# Minibinder design against a Helicobacter HotDog ACOT-type protein

The target is a HotDog ACOT-type domain-containing protein from Helicobacter; the sequence used may be just one domain of it. The site spans strands, helices and adjoining loops, which a 70-residue binder meets mainly with a helix and three strands.

Target sequence: MPHIQASQLNNFDCTLDTADPTKLMMSYLVVPTMANFSNVMHGGELLNLLDKVAYVCSARYCGKGTVTLSVDGVTFKYPIPVGNLVTFLASINYVGNTSCEVGIKVLSEDFKTHVVTHTNSCYFTMVAVENGKPTPMPKYEPKTDIEIRRYEGALKRKEMRMHGYLKSGKAKL

Starting binder: MSDEEIFRKSAKENISYLRKNIDSSDKIKYDTSKEKLIENEYLYILKVIITDSKGKSRTKYFIRYFREPN

The predicted pose of the binder on its target:
Amino acid sequence: MPHIQASQLNNFDCTLDTADPTKLMMSYLVVPTMANFSNVMHGGELLNLLDKVAYVCSARYCGKGTVTLSVDGVTFKYPIPVGNLVTFLASINYVGNTSCEVGIKVLSEDFKTHVVTHTNSCYFTMVAVENGKPTPMPKYEPKTDIEIRRYEGALKRKEMRMHGYLKSGKAKL
Amino acid sequence: MSDEEIFRKSAKENISYLRKNIDSSDKIKYDTSKEKLIENEYLYILKVIITDSKGKSRTKYFIRYFREPN
């Protein structure tokens, strides 16, 4: 079970900072209307929140609306109980011409025990759109060691998607 | 009910939940704000700072976005 102490998470650099347009923290209190019959967050609700976080992160970065092209890495391995605080730590990992990757780390925290569980990490490819057409995004240059690792990981994921797509011999979407 | 009114109600509920469920010696400070995301789209932000009895603080952002993308 991937238990992480809250003190170890205080150094995570994904906070809301109006001076840094590449990072975003969004939190939700898990309420019963978000839950299935087992009193844990429904997978469909989690996906809906993830899509919103990816949209907000990418739109805030580029100043324009974005659309989701693809999603990698979503799993429902660890339950998120009602009463916990779910936190989405999002970052711009990589920017191409009209698209970017938003990485999202999902944390579930019990406020009384301070136990934090890393439940999932996933990666959204978002396309900036203007007047119904893809439009260029601002250039992104990673600066810190963490940003460089995220950038390199995103590049590998992008290359794997393109490599697999080309091997299939199918028409592009 | 306006997005701002919905947010204010949600913010009060979040703060009430925190006060009932965290350690009674922990202190809560909070503030609300509204931030433009893009033209005609806004984020409503509840910033919460929780300080334990040892003086160590942690910050949470409860951010609401009320429009559907596209």

All structures and binding effects here are computed, not measured, and may be mistaken. Each design mutates the reference, meaning the best binder so far, and is compared with it.

## The binder's tail and helix

Design 1 is P69->L, and its predicted effect is neutral. Neither proline nor leucine keeps steady contact with the target from this loop at the binder's end. The starting binder remains the reference.

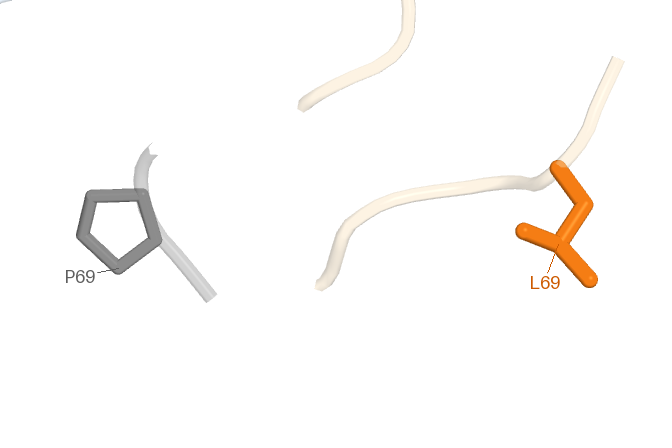
P69->L, with the old binder overlaid on the new pose and no target residue near enough to draw; close-ups show old side chains in gray, new ones in orange and target residues in blue. In every panel, a dashed line is a polar contact in that particular model; the text goes by what most predictions agree on, which may be fewer bonds.

Design 2, Y17->H/R58->N, has a strongly negative predicted effect. In the reference, helix residue Y17 lies against target L29, G83 and F111 and hydrogen-bonds to the G83 backbone, while R58 in strand 3 forms a salt bridge with target E109. The mutant cannot be placed reliably. Histidine is shorter than tyrosine and asparagine is uncharged, so either loss could be responsible.

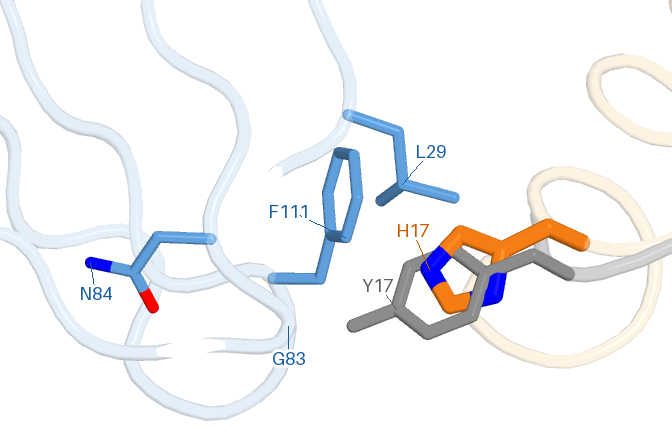
Y17->H beside target L29, G83, N84 and F111.

## The strands facing target Y55 and M25

For design 3, E41->R/Y61->F, the predicted effect is neutral. In strand 2, E41's hydrogen bond to target Y55 gives way to a glancing arginine contact. In strand 3, F61 retains the contact with target M25 and the backbone hydrogen bonding to S27, and adds L16. Neither the glutamate nor the tyrosine hydroxyl seems essential, but the reference stays.

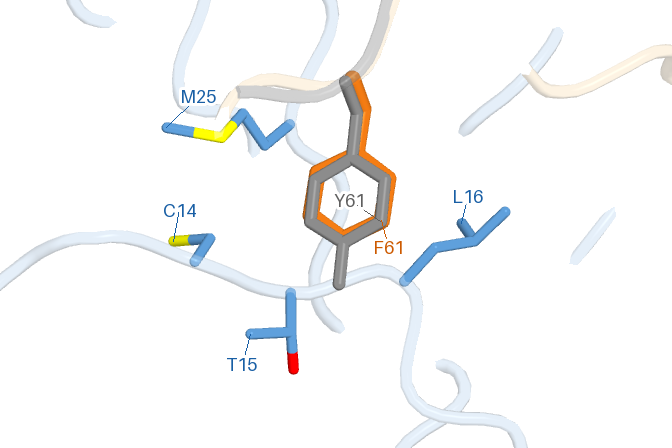
Y61->F with target C14, T15, L16 and M25.

Design 4 combines L37->N/E41->Y/E68->D, with a large negative predicted effect. No dependable binding arrangement emerges. Binder L37, in strand 1, normally rests against target V56, A59 and R60, a largely greasy surface ill suited to asparagine. It is the likeliest cause, since position 41 has tolerated losing its hydrogen bond and loop residue E68 has no lasting contact, although a bulky Y41 could also interfere.

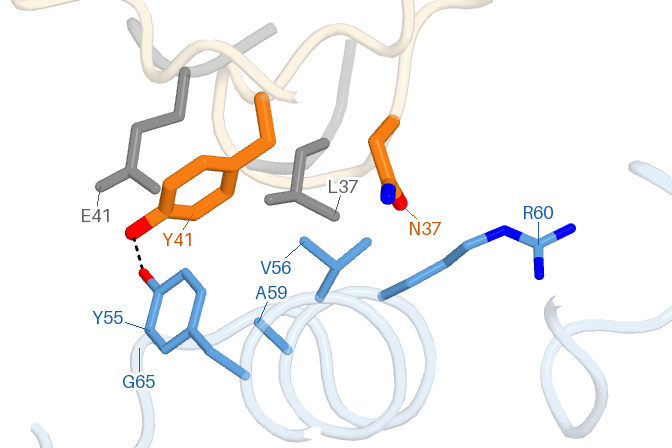
L37->N/E41->Y near target Y55, V56, A59, R60 and G65.

Design 5 makes the single mutation I38->V, and the predicted effect is positive. Both side chains reach from strand 1 to target loop residues G63 and K64, so the contacts do not explain the gain. Valine keeps the branching that suits a strand and, being smaller, may fit more easily against the loop. This design becomes the reference.

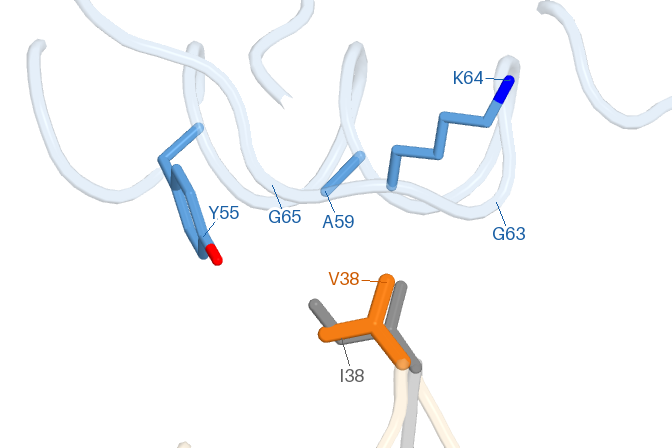
I38->V with target Y55, A59, G63, K64 and G65.

## Around target F111 and the opposite helix

The predicted effect of design 6, I22->L/D26->F, is positive. Both positions are in a binder loop. L22 touches target F111 as isoleucine did, while F26 reaches target H114, where aspartate had no stable partner. Binder N14 also picks up target L29. The added aromatic contact is a plausible source of the gain, though the mutations are not tested separately. Both carry forward into the new reference.

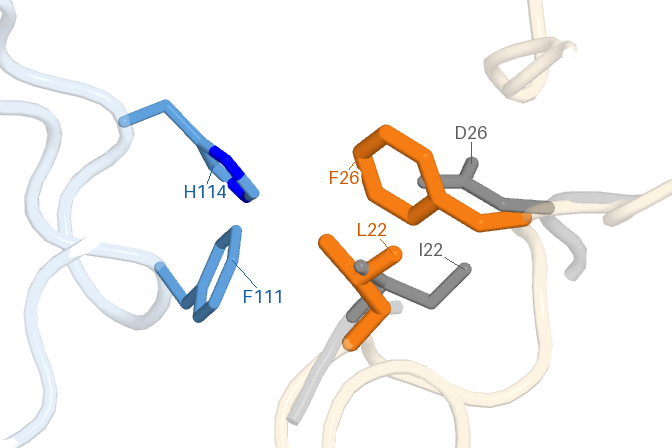
I22->L/D26->F next to target F111 and H114.

With L22->E/L37->E, design 7 has a strongly negative predicted effect. The reference uses L22 to cover target F111 and L37 to cover Y55, V56, A59 and R60. With glutamates there, the binder's position becomes uncertain. Burying charge against these nonpolar surfaces is probably costly, even with target R60 nearby.

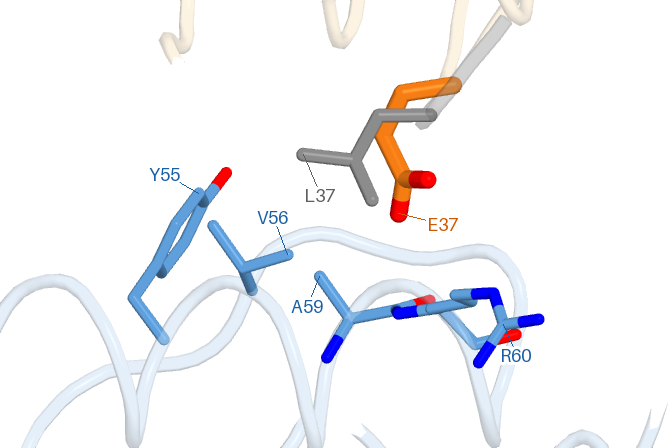
L37->E, overlaid on the earlier design's pose, with target Y55, V56, A59 and R60.

Design 8 is L22->I/Y65->L, and the predicted effect is neutral. I22 still meets target F111, and L65 in strand 3 takes over tyrosine's contact with target Y55. Elsewhere, binder F62 gains target L29 and binder L37 loses V56. Both mutated positions appear to accept different hydrophobic shapes. Neither mutation is kept.

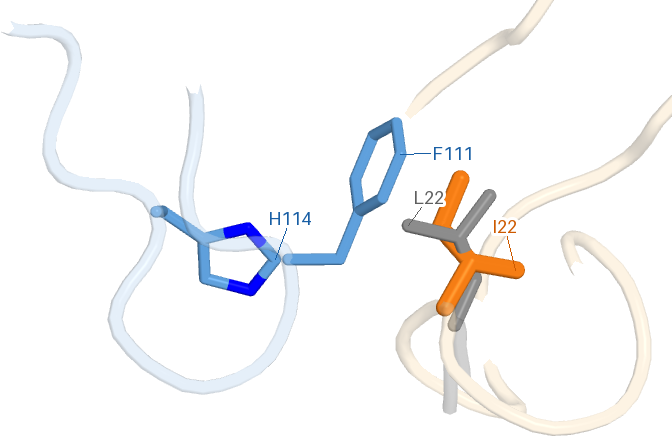
L22->I beside target F111 and H114.

In design 9, N21->R/N40->G/T59->D, the predicted effect is strongly negative, and the binder sits differently. Helix position 21 trades target F111 for contact with G83 and a hydrogen bond to its backbone. Loop position 40 stays clear of the target. In strand 3, T59 only grazes target M25, whereas D59 brings a negative charge close to target E109. That repulsion is a plausible cause, though glycine could also loosen the binder's loop.

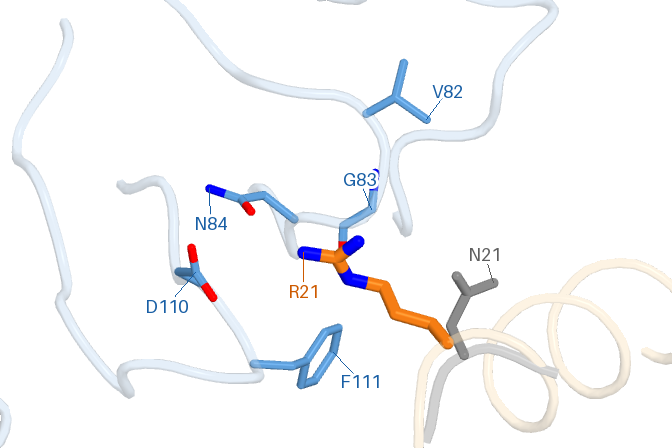
N21->R, with the old binder overlaid on the new pose, near target V82, G83, N84, D110 and F111.

Design 10, N21->R/L22->I/Y65->L, has a neutral predicted effect and leaves the reference in place. R21 and I22 both touch target F111, and L65 stays against Y55. Binder F62 gains target L29, while Y17 loses F111 and K56 fits less closely against S7. Arginine is tolerated here, which points toward the other mutations as the trouble in design 9.

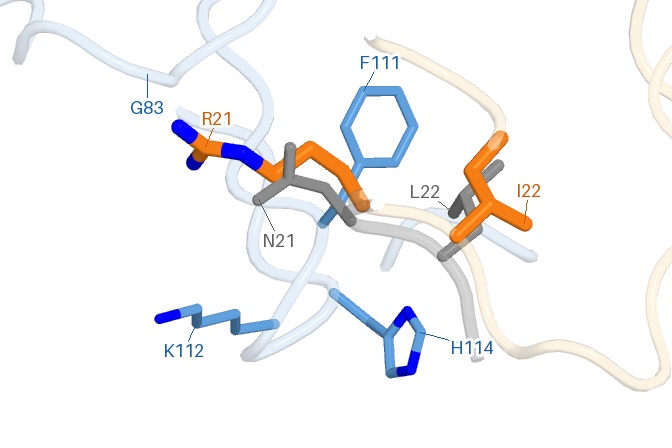
N21->R/L22->I with target G83, F111, K112 and H114.

## Strand 3 along target S27 and L85

Design 11 introduces K56->N/F62->L, for a negative predicted effect. Binder K56 touches target S7 and N10 and hydrogen-bonds to the S7 backbone; the shorter asparagine holds none of this. Binder F62 spans target S27, Y28 and L85, whereas leucine reaches only S27. The binder shifts: Y17 and N21 leave target F111 and F26 leaves H114, while Y17, L18 and I50 find P32, L29 and F111 respectively. Both mutations shorten a side chain, and either could unsettle the fit.

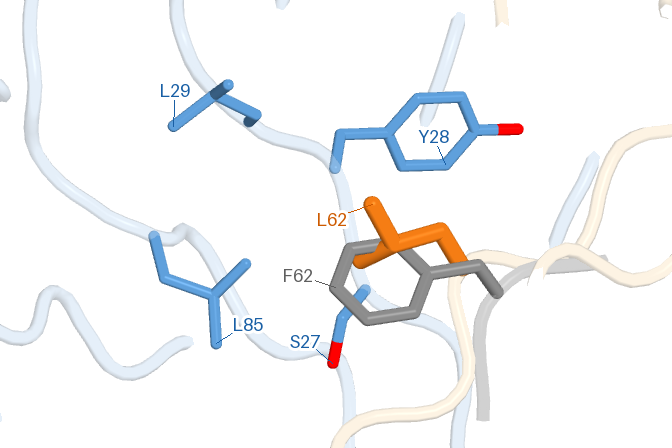
F62->L against target S27, Y28, L29 and L85.

The predicted effect is neutral for design 12, K60->Q/Y65->F. Like lysine, Q60 lies against target L85, and it adds hydrogen bonds to S27 and T87. F65 keeps target Y55 and adds V56. The extra contacts bring no clear benefit, perhaps because the new hydrogen bonds merely replace ones to water. The reference is unchanged.

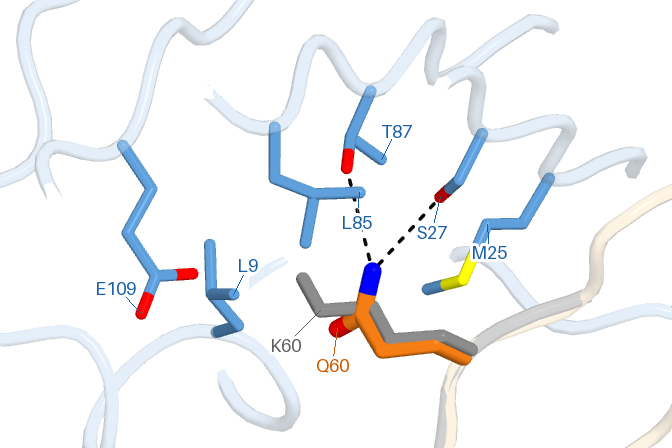
K60->Q among target L9, M25, S27, L85, T87 and E109.

Design 13 is K56->R/Y61->F/F62->Y, and its predicted effect is strongly negative. R56 only brushes target S7, losing the backbone hydrogen bond and N10. F61 keeps target M25 and S27, exchanging T18 for C14 and L16, and Y62 keeps phenylalanine's partners. Binder N14 and L37 lose target L29 and V56 respectively. Since design 3 tolerated F61, suspicion falls on the lost lysine bond or the hydroxyl added at 62, though the contacts hardly account for so large a drop.

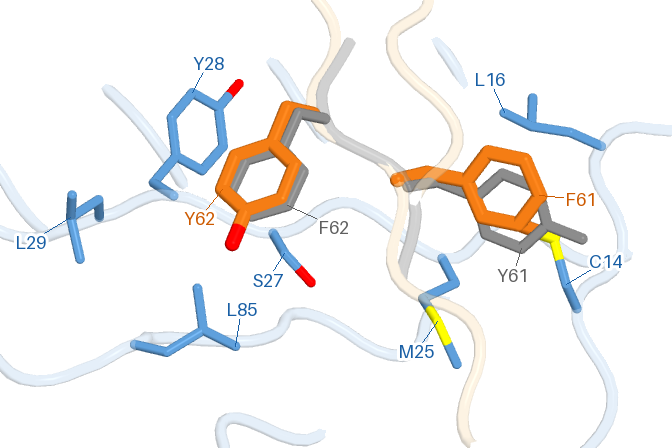
Y61->F/F62->Y with target C14, L16, M25, S27, Y28, L29 and L85.

A large negative effect is predicted for design 14, L37->I/Y61->L. I37 retains target V56, A59 and R60 but loses Y55. L61 gives up target T18, M25 and the backbone pairing with S27, which it now hardly reaches. As in design 11, the binder shifts, Y17 and N21 leave target F111, and F26 leaves H114. New contacts, including a hydrogen bond from binder R58 to H114, do not compensate. A ring at 61 may help hold the strands together, although I37 could share the blame.

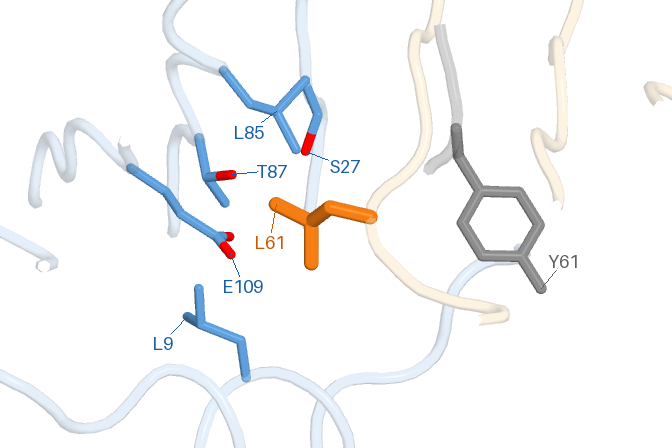
Y61->L, with the old binder overlaid on the new pose, near target L9, S27, L85, T87 and E109.

Design 15 tests K60->I alone, with a neutral predicted effect. Isoleucine preserves the contact with target L85, suggesting that this position needs no positive charge. Binder Y65 gains target V56 and P69 gains Y55, while K56 sits less snugly against S7. The reference stays.

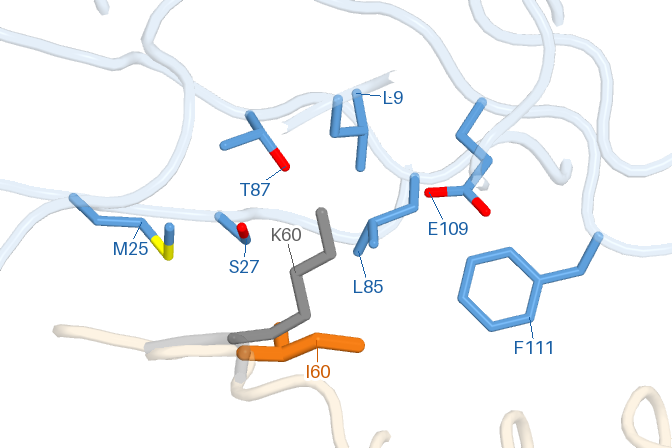
K60->I with target L9, M25, S27, L85, T87, E109 and F111.

For design 16, N21->R/K60->I/Y65->L, the predicted effect is positive. R21 touches target G83 as well as F111, I60 touches F111 as well as L85, and L65 stays against Y55. Binder K56 loses some contact with target S7 but keeps its backbone hydrogen bond. Each mutation has already appeared in a neutral design, so the gain seems to belong to the combination, possibly because R21 and I60 together cover more of F111. All three are kept.

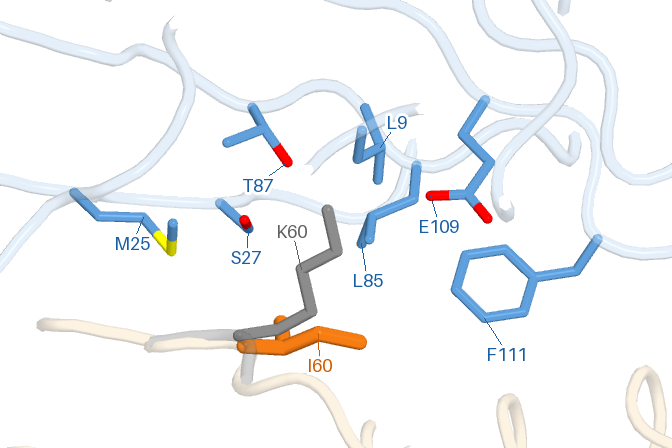
K60->I in the triple mutant, with target L9, M25, S27, L85, T87, E109 and F111.

## The interface as a whole

Design 16 is the best overall. It carries N21->R/I22->L/D26->F/I38->V/K60->I/Y65->L, has a confidently modelled interface, and is predicted to bind far better than the starting binder.

Final binder: MSDEEIFRKSAKENISYLRKRLDSSFKIKYDTSKEKLVENEYLYILKVIITDSKGKSRTIYFIRLFREPN

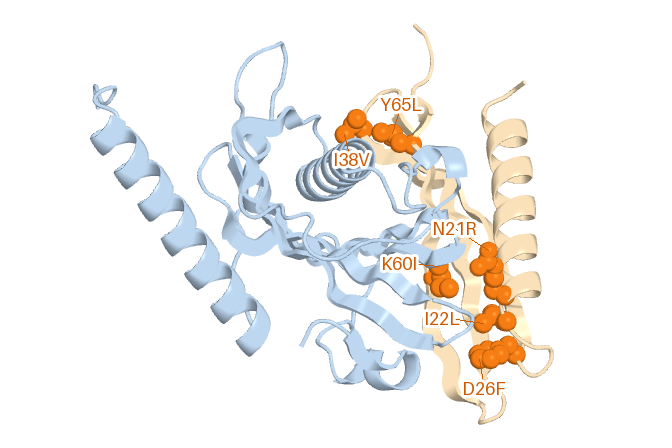
The final complex, with the target in pale blue, the binder in pale orange and side chains that differ from the start as orange spheres.

The predictions favor a binder strand paired with the backbone of target S27, carrying a ring at 61 against target M25 and phenylalanine at 62 across S27, Y28 and L85. On one flank, they favor surrounding target F111 with hydrophobic side chains at binder positions 18, 22, 50 and 60, joined by the long stem of R21, with F26 against target H114. On the other, they favor leucine at 37 against target Y55, V56, A59 and R60, a compact valine at 38, and leucine or an aromatic at 65.

The polar contacts worth preserving are binder Y17 to the target G83 backbone, K56 to the S7 backbone, and R58 to E109, although none is tested alone. The predictions disfavor designs with acidic residues at 22 or 37, asparagine at 37, a negative charge beside target E109, leucine at 61 or 62, or tyrosine at 62. Each of these warnings is inferred from designs with several mutations.